Mutating a minibinder against PatD

The target is the cyanobacterial heterocyst frequency control protein PatD: MLPKSHFPLLSDWLNLLVEFQKIFTSNSDDIDQIFSQWRKIQNYLQTEIMTFEENNIDISAFPQWQSWQRETHRYWKLINTELLFWKSSVSPSTKQKRKESVLQHLQGMIQLTIKNQ

The starting minibinder is: MISREEIERIVERYVKRIEKVIGELIEIYYSYVKEAGEDPEEALEELIRAIALLVRDSLEEMKEEIEEEEEKYRRRRRR

Predicted structure:
Amino acid sequence: MLPKSHFPLLSDWLNLLVEFQKIFTSNSDDIDQIFSQWRKIQNYLQTEIMTFEENNIDISAFPQWQSWQRETHRYWKLINTELLFWKSSVSPSTKQKRKESVLQHLQGMIQLTIKNQ
Amino acid sequence: MISREEIERIVERYVKRIEKVIGELIEIYYSYVKEAGEDPEEALEELIRAIALLVRDSLEEMKEEIEEEEEKYRRRRRR
């Protein structure tokens, strides 16, 4: 369980991820909308999550925060690559497989965030 | 069987697409090091793995396209 002082960050992060999931699931033809939401997620990760320092958190909770932070960043990088592959896919079957892979890993990141609330 | 020239055109399209996406991957992984401060050695290993996956997927797509063109050719010849 992560310290309470960063719960708003987890809530904001979760809302960004769920909104992306909605957009990507329902309208994969609107590339601009999809990547606009993905850039918001990237900016939040870089400016709010990865910059959250030891001084801002209870020292007893910091190892758990760091673990979540690293695992979330690893998920984000994996999905970032998969989105590029999905965008670049020509074949409908490959594009569908890549979409399913993105959604699977996105759900994993969502569940990781929920578990740490 | 579809012509040698037709196979060559398909292969050329996929090779150019792979080159373009590799360029995009390099930019992404370079930014992880420069902007996010990631370890350069780890980022390079991740980039190489991503390139390998890209090439594998692209070759599967290319194979599918060649097989589809062969089926179209056979249908036209049967008519």

All structures and binding effects here are computed estimates, and none has been tested experimentally.

Does mutating the binder with A36W and R77G disrupt its association with the target?

Result: No, predicted association is strongly promoted, and this variant becomes the working design. A36, on the binder's first helix, makes no lasting contact, whereas the large tryptophan ring lies against target L45, Q46, M50, H73 and W76. Binder position 77 stays off the target either way, so covering this partly hydrophobic patch probably explains the gain, though the mutations are not tested separately.

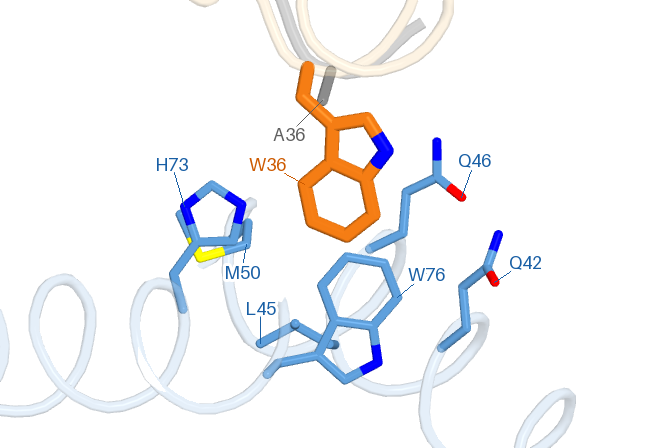
A36W beside target Q42, L45, Q46, M50, H73 and W76, with the old side chain gray, the new one orange and target residues blue. Each close-up shows one of several predicted models, with close polar atoms joined by dashes; the text goes by what most predictions agree on, which may be fewer bonds.

Is binding better after I28R, Y32L and R49W, or not?

Result: Not better; it is predicted to be far worse. Binder Y32 rests against target W76 and K77 and hydrogen-bonds to N80, while leucine keeps only K77. Binder Y29 also loses its hydrogen bond to target T81. Position 28 only grazes the target and 49 stays clear, making the lost tyrosine the likeliest cause.

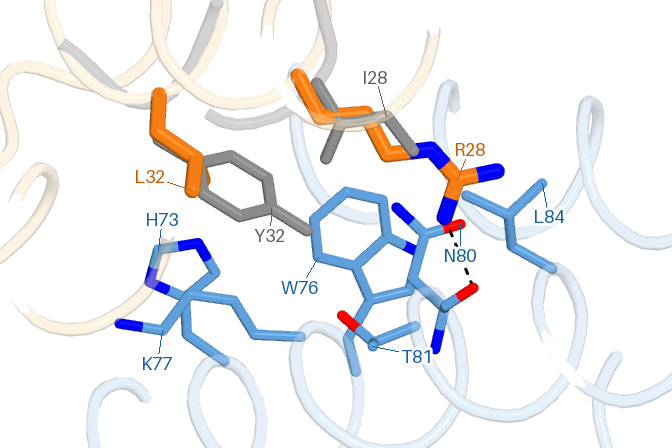
Y32L and I28R near target W76, K77, N80 and L84.

Does the variant with R17H, E35L, E38Q and L54M bind more tightly or more loosely than the working design?

Result: More loosely, the model predicts. Binder E38 trades its salt bridge with target K77 for a neutral glutamine's hydrogen bond, and position 35 loses a faint contact with target Q46. These losses may outweigh H17's hydrogen bond to the target's S88 backbone. M54 meets target F85 as leucine does.

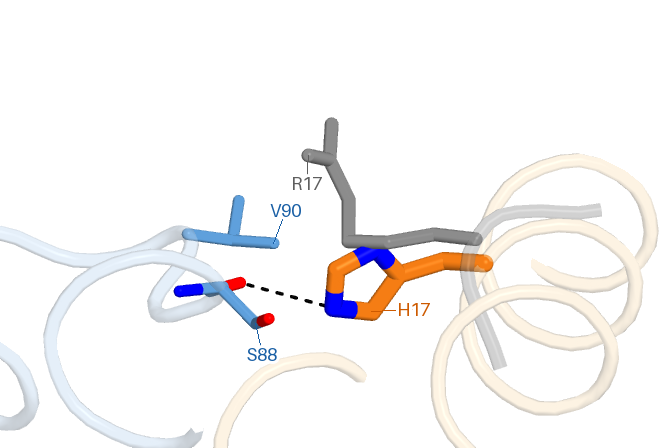
R17H beside target S88 and V90.

What is the call on Y14H, I28R and L53E: keep, cut or indifferent?

Result: Keep; predicted binding improves, and all three join the working design. Binder I28 and L53 only skim the target. Now R28 hydrogen-bonds to the target's N80 backbone and leans on L84, while E53 meets target F85 and forms a salt bridge with R98. Binder D57 gains a bridge to target K97, and position 14 remains marginal. I28R also appeared in a losing variant, so its value may depend on its neighbors.

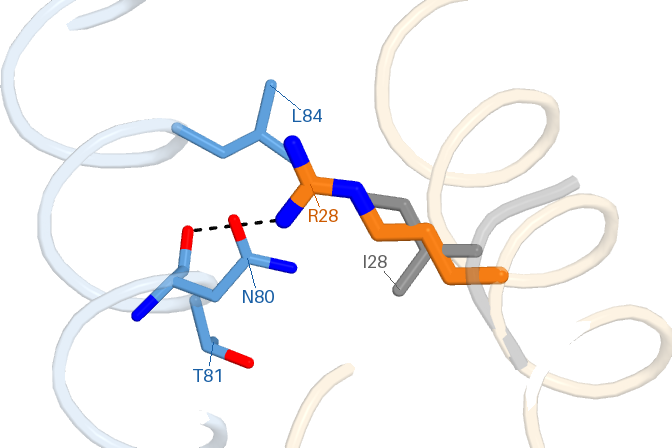
I28R beside target N80, T81 and L84.

Is binding preserved with R17Q, L25Y, R28P and Y32Q?

Result: No, predicted binding is greatly reduced, and the model cannot place the binder reliably. The replaced residues had engaged target W76, K77, N80, L84, F85, S88 and V90. Proline could distort the first helix and tyrosine could crowd target L84 and F85, but there are no dependable new contacts to check.

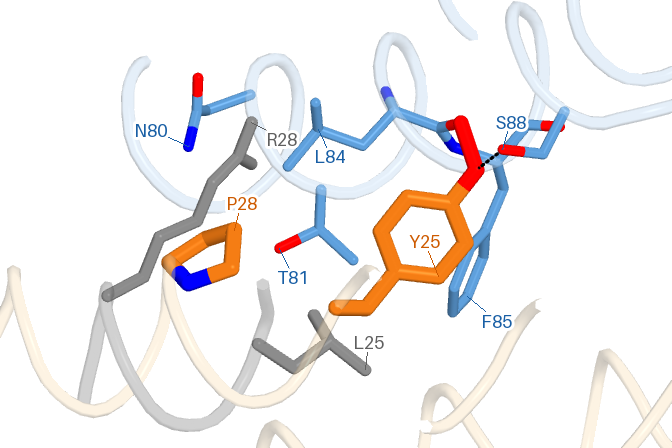
L25Y and R28P near target N80, L84 and F85.

Do A50T and E61D disrupt association with the target?

Result: Yes, modeled association weakens. Binder E61 reaches into the target's S89–S91 loop and hydrogen-bonds to the backbone of V90 and S91. Aspartate has the same charge but is a carbon shorter, and bonds to target T94 instead, suggesting that reach matters. T50 settles against target F85, but binder V21 and L25 lose that ring.

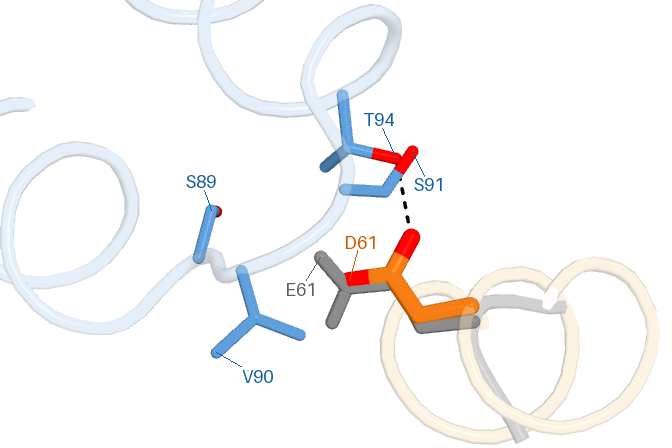
E61D beside target S89, V90, S91 and T94.

Is binding better after R28S, D57A and E64S, or not?

Result: No, the prediction is much worse. Every side chain shrinks, removing binder D57's salt bridges to target K97 and R98, R28's hydrogen bond to the target's N80 backbone, and E64's to target S91. Binder V21 and L25 also slip off target L84. The damage is plausibly shared among these losses.

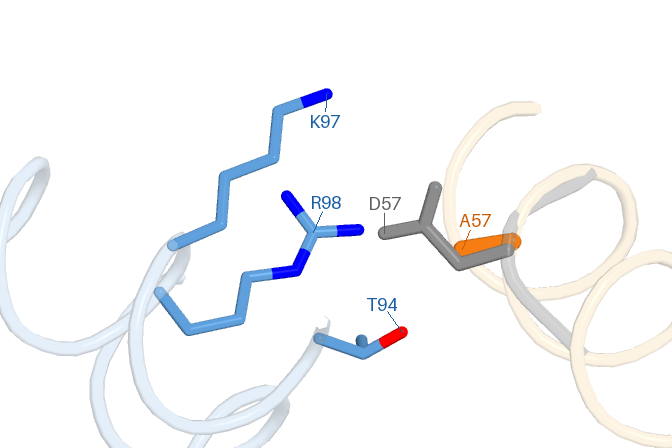
D57A beside target T94, K97 and R98.

Do L25I, R28K, E61D and E64R make binding tighter or looser?

Result: Far looser, by prediction. Aspartate at 61 again misses the target loop's backbone, and isoleucine at 25 only brushes target L84 and F85, where leucine sits snugly. Binder K28 hydrogen-bonds to target N80, and R64 to target S91 and T94, but these bonds apparently cannot compensate.

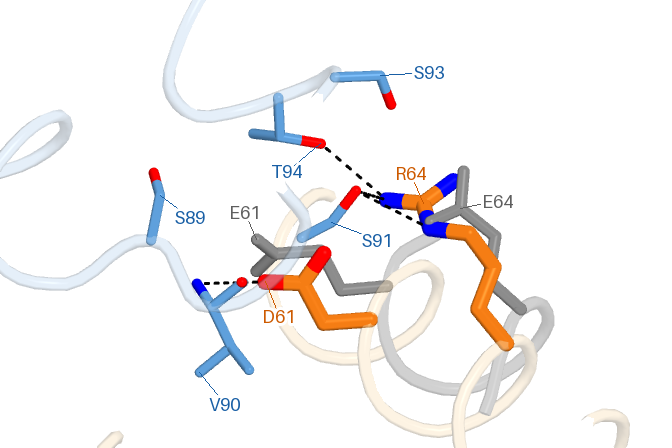
E61D and E64R near target V90, S91, S93 and T94.

Keep, cut or indifferent: how do E24K, E46V, D57I and E61K fare?

Result: Cut; expected binding worsens sharply, with no reliable bound arrangement. The mutations strip away the acidic partners of target K77, K97 and R98, along with the glutamate that grips the loop. Adding lysines opposite a positively charged surface probably compounds the problem.

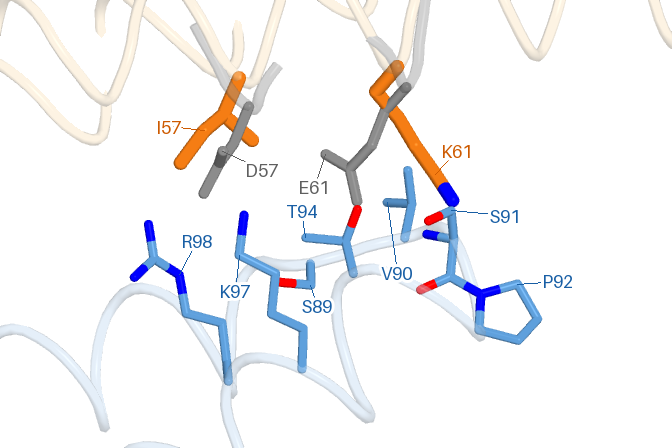
E61K and D57I, laid onto the earlier design's pose, near target V90, S91, K97 and R98.

Is binding preserved in the E24F, E46K and E64K variant?

Result: No, it is predicted to fall steeply, and the binder's placement becomes uncertain. Binder E46 had paired with target K77, and E64 had hydrogen-bonded to target S91. Repulsion between the new K46 and target K77 is a reasonable guess, though no trustworthy structure confirms it.

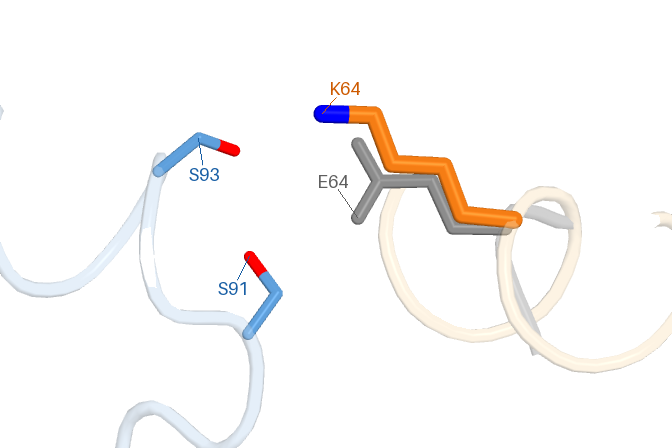
E64K, laid onto the earlier design's pose, beside target S91 and S93.

Do E24Y, R28N and A50M disrupt the binder's association?

Result: Yes, computed association is weaker. Tyrosine at 24 keeps the contact with target L84, and the binder's new methionine reaches target T81. Asparagine at 28, however, loses arginine's hold on target L84 and the N80 backbone, probably because it is too short.

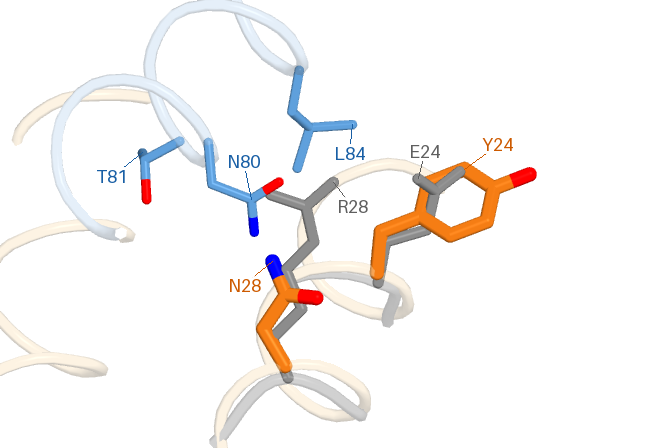
R28N and E24Y near target N80, T81 and L84.

Is binding better after V21I, E24L, R28N and E46L, or not?

Result: It is predicted to be worse. Binder I21 adds a contact with target S88, and L24 stays on target L84. But N28 again lacks the backbone hydrogen bond, and L46 touches target K77 without a salt bridge. The added hydrophobic surface seems too little to repay those losses.

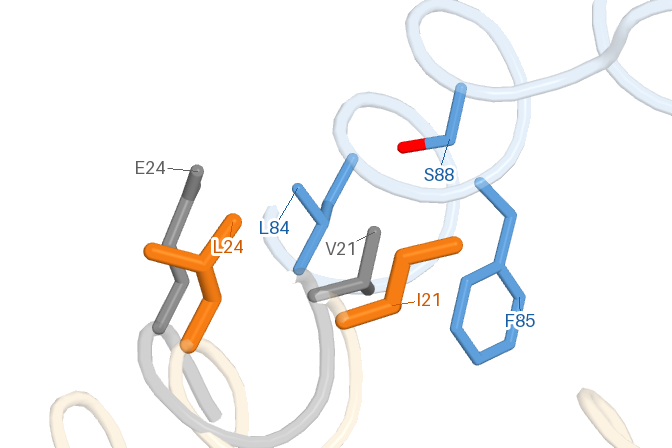
V21I and E24L beside target L84, F85 and S88.

Does the Y32E and E38Q variant bind more tightly or more loosely?

Result: More loosely, according to the model. Binder E32 finds a hydrogen bond to target H73 but gives up tyrosine's contacts with W76 and N80. Q38 loses the salt bridge to target K77, and E32 does not replace it. Moving the negative charge seems to cost both a useful ring and an ion pair.

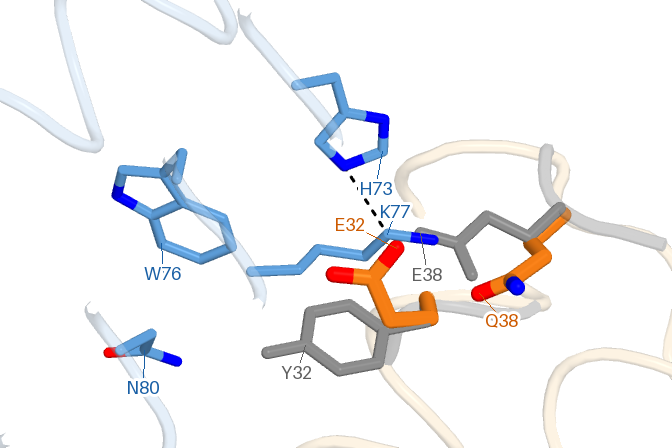
Y32E and E38Q near target H73, W76, K77 and N80.

What is the verdict on R28I, W36F, E38M and R49I: keep, cut or indifferent?

Result: Cut; predicted binding worsens. Phenylalanine at 36 covers most of tryptophan's patch but misses target W76, and I28 cannot hydrogen-bond to target N80. Target K77 loses its salt bridges with both binder 38 and 46. Any of these could contribute, while position 49 remains outside the interface.

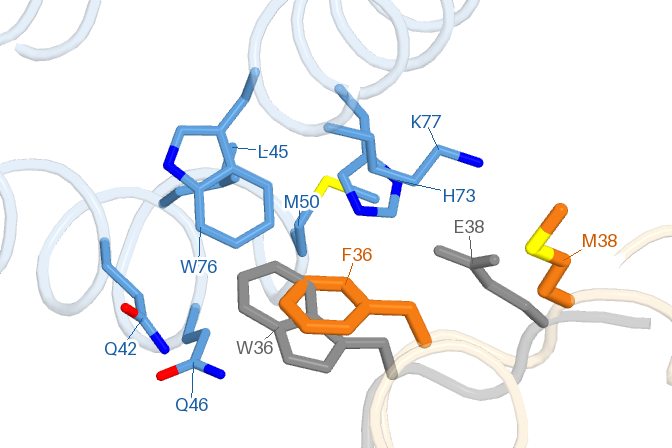
W36F and E38M near target L45, M50, H73, W76 and K77.

Is binding preserved with K20R, E24I, E46F and L54K?

Result: Preserved and improved, in the prediction, so all four enter the working design. Binder F46 gives up the salt bridge but spreads across target K77, L78 and T81, a broader footprint than leucine managed there. K54 keeps the contact with target F85 and adds a hydrogen bond to S88. I24 stays on target L84 and R20 makes no lasting contact, so 46 and 54 are the likeliest contributors.

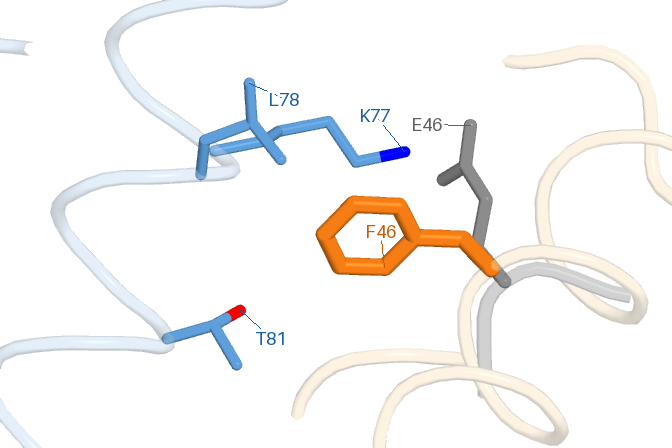
E46F beside target K77, L78 and T81.

Do H14L, Y32L, K54R and E64A disrupt association with the target?

Result: Yes, predicted association is severely disrupted, leaving no dependable complex to inspect. Leucine cannot supply binder Y32's hydrogen bond to target N80, nor alanine E64's bonds to target S91 and S93. Y32L accompanied a large drop before, which makes it a suspect without isolating it.

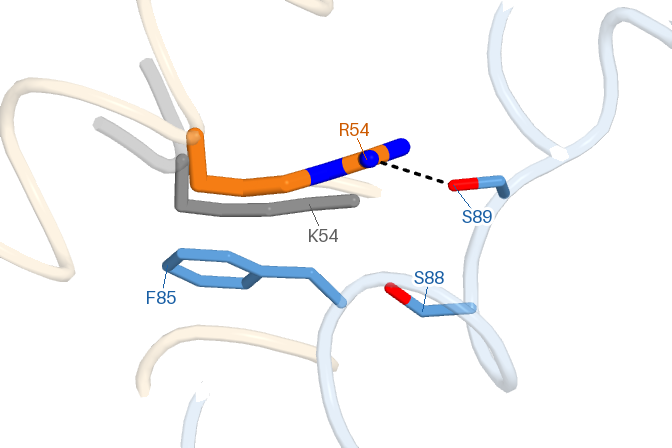
K54R beside target F85, S88 and S89.

The best design carries Y14H, K20R, E24I, I28R, A36W, E46F, L53E, L54K and R77G, and is predicted to bind far better than the start, with a confidently modeled interface: MISREEIERIVERHVKRIERVIGILIERYYSYVKEWGEDPEEALEFLIRAIAEKVRDSLEEMKEEIEEEEEKYRRRGRR

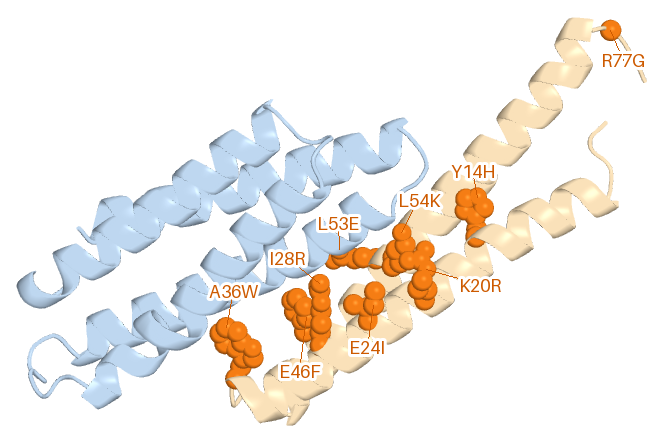
The final complex, with the target pale blue, the binder pale orange and side chains that differ from the start as orange spheres.

Because every variant combines mutations, the preferences at single positions are inferences. On the binder's first helix, the predictions favor tryptophan at 36 against the patch around target M50 and W76, tyrosine at 32 for target W76 and N80, and arginine at 28 to reach the target's N80 backbone. Aliphatic side chains at 21, 24 and 25 cover target L84 and F85. On the second helix, phenylalanine at 46 and lysine at 54 appear to extend that contact surface.

The predictions also favor acidic binder residues around this core: E38 for target K77, E53 and D57 for the target's K97 and R98 pair, E61 for the backbone of target V90 and S91, and E64 for target S91 and S93. They disfavor shortening the side chains at 28 and 61, removing the ring at 32, putting proline in the first helix, and neutralizing or reversing the acids that face PatD's positive charges without supplying broader packing in return.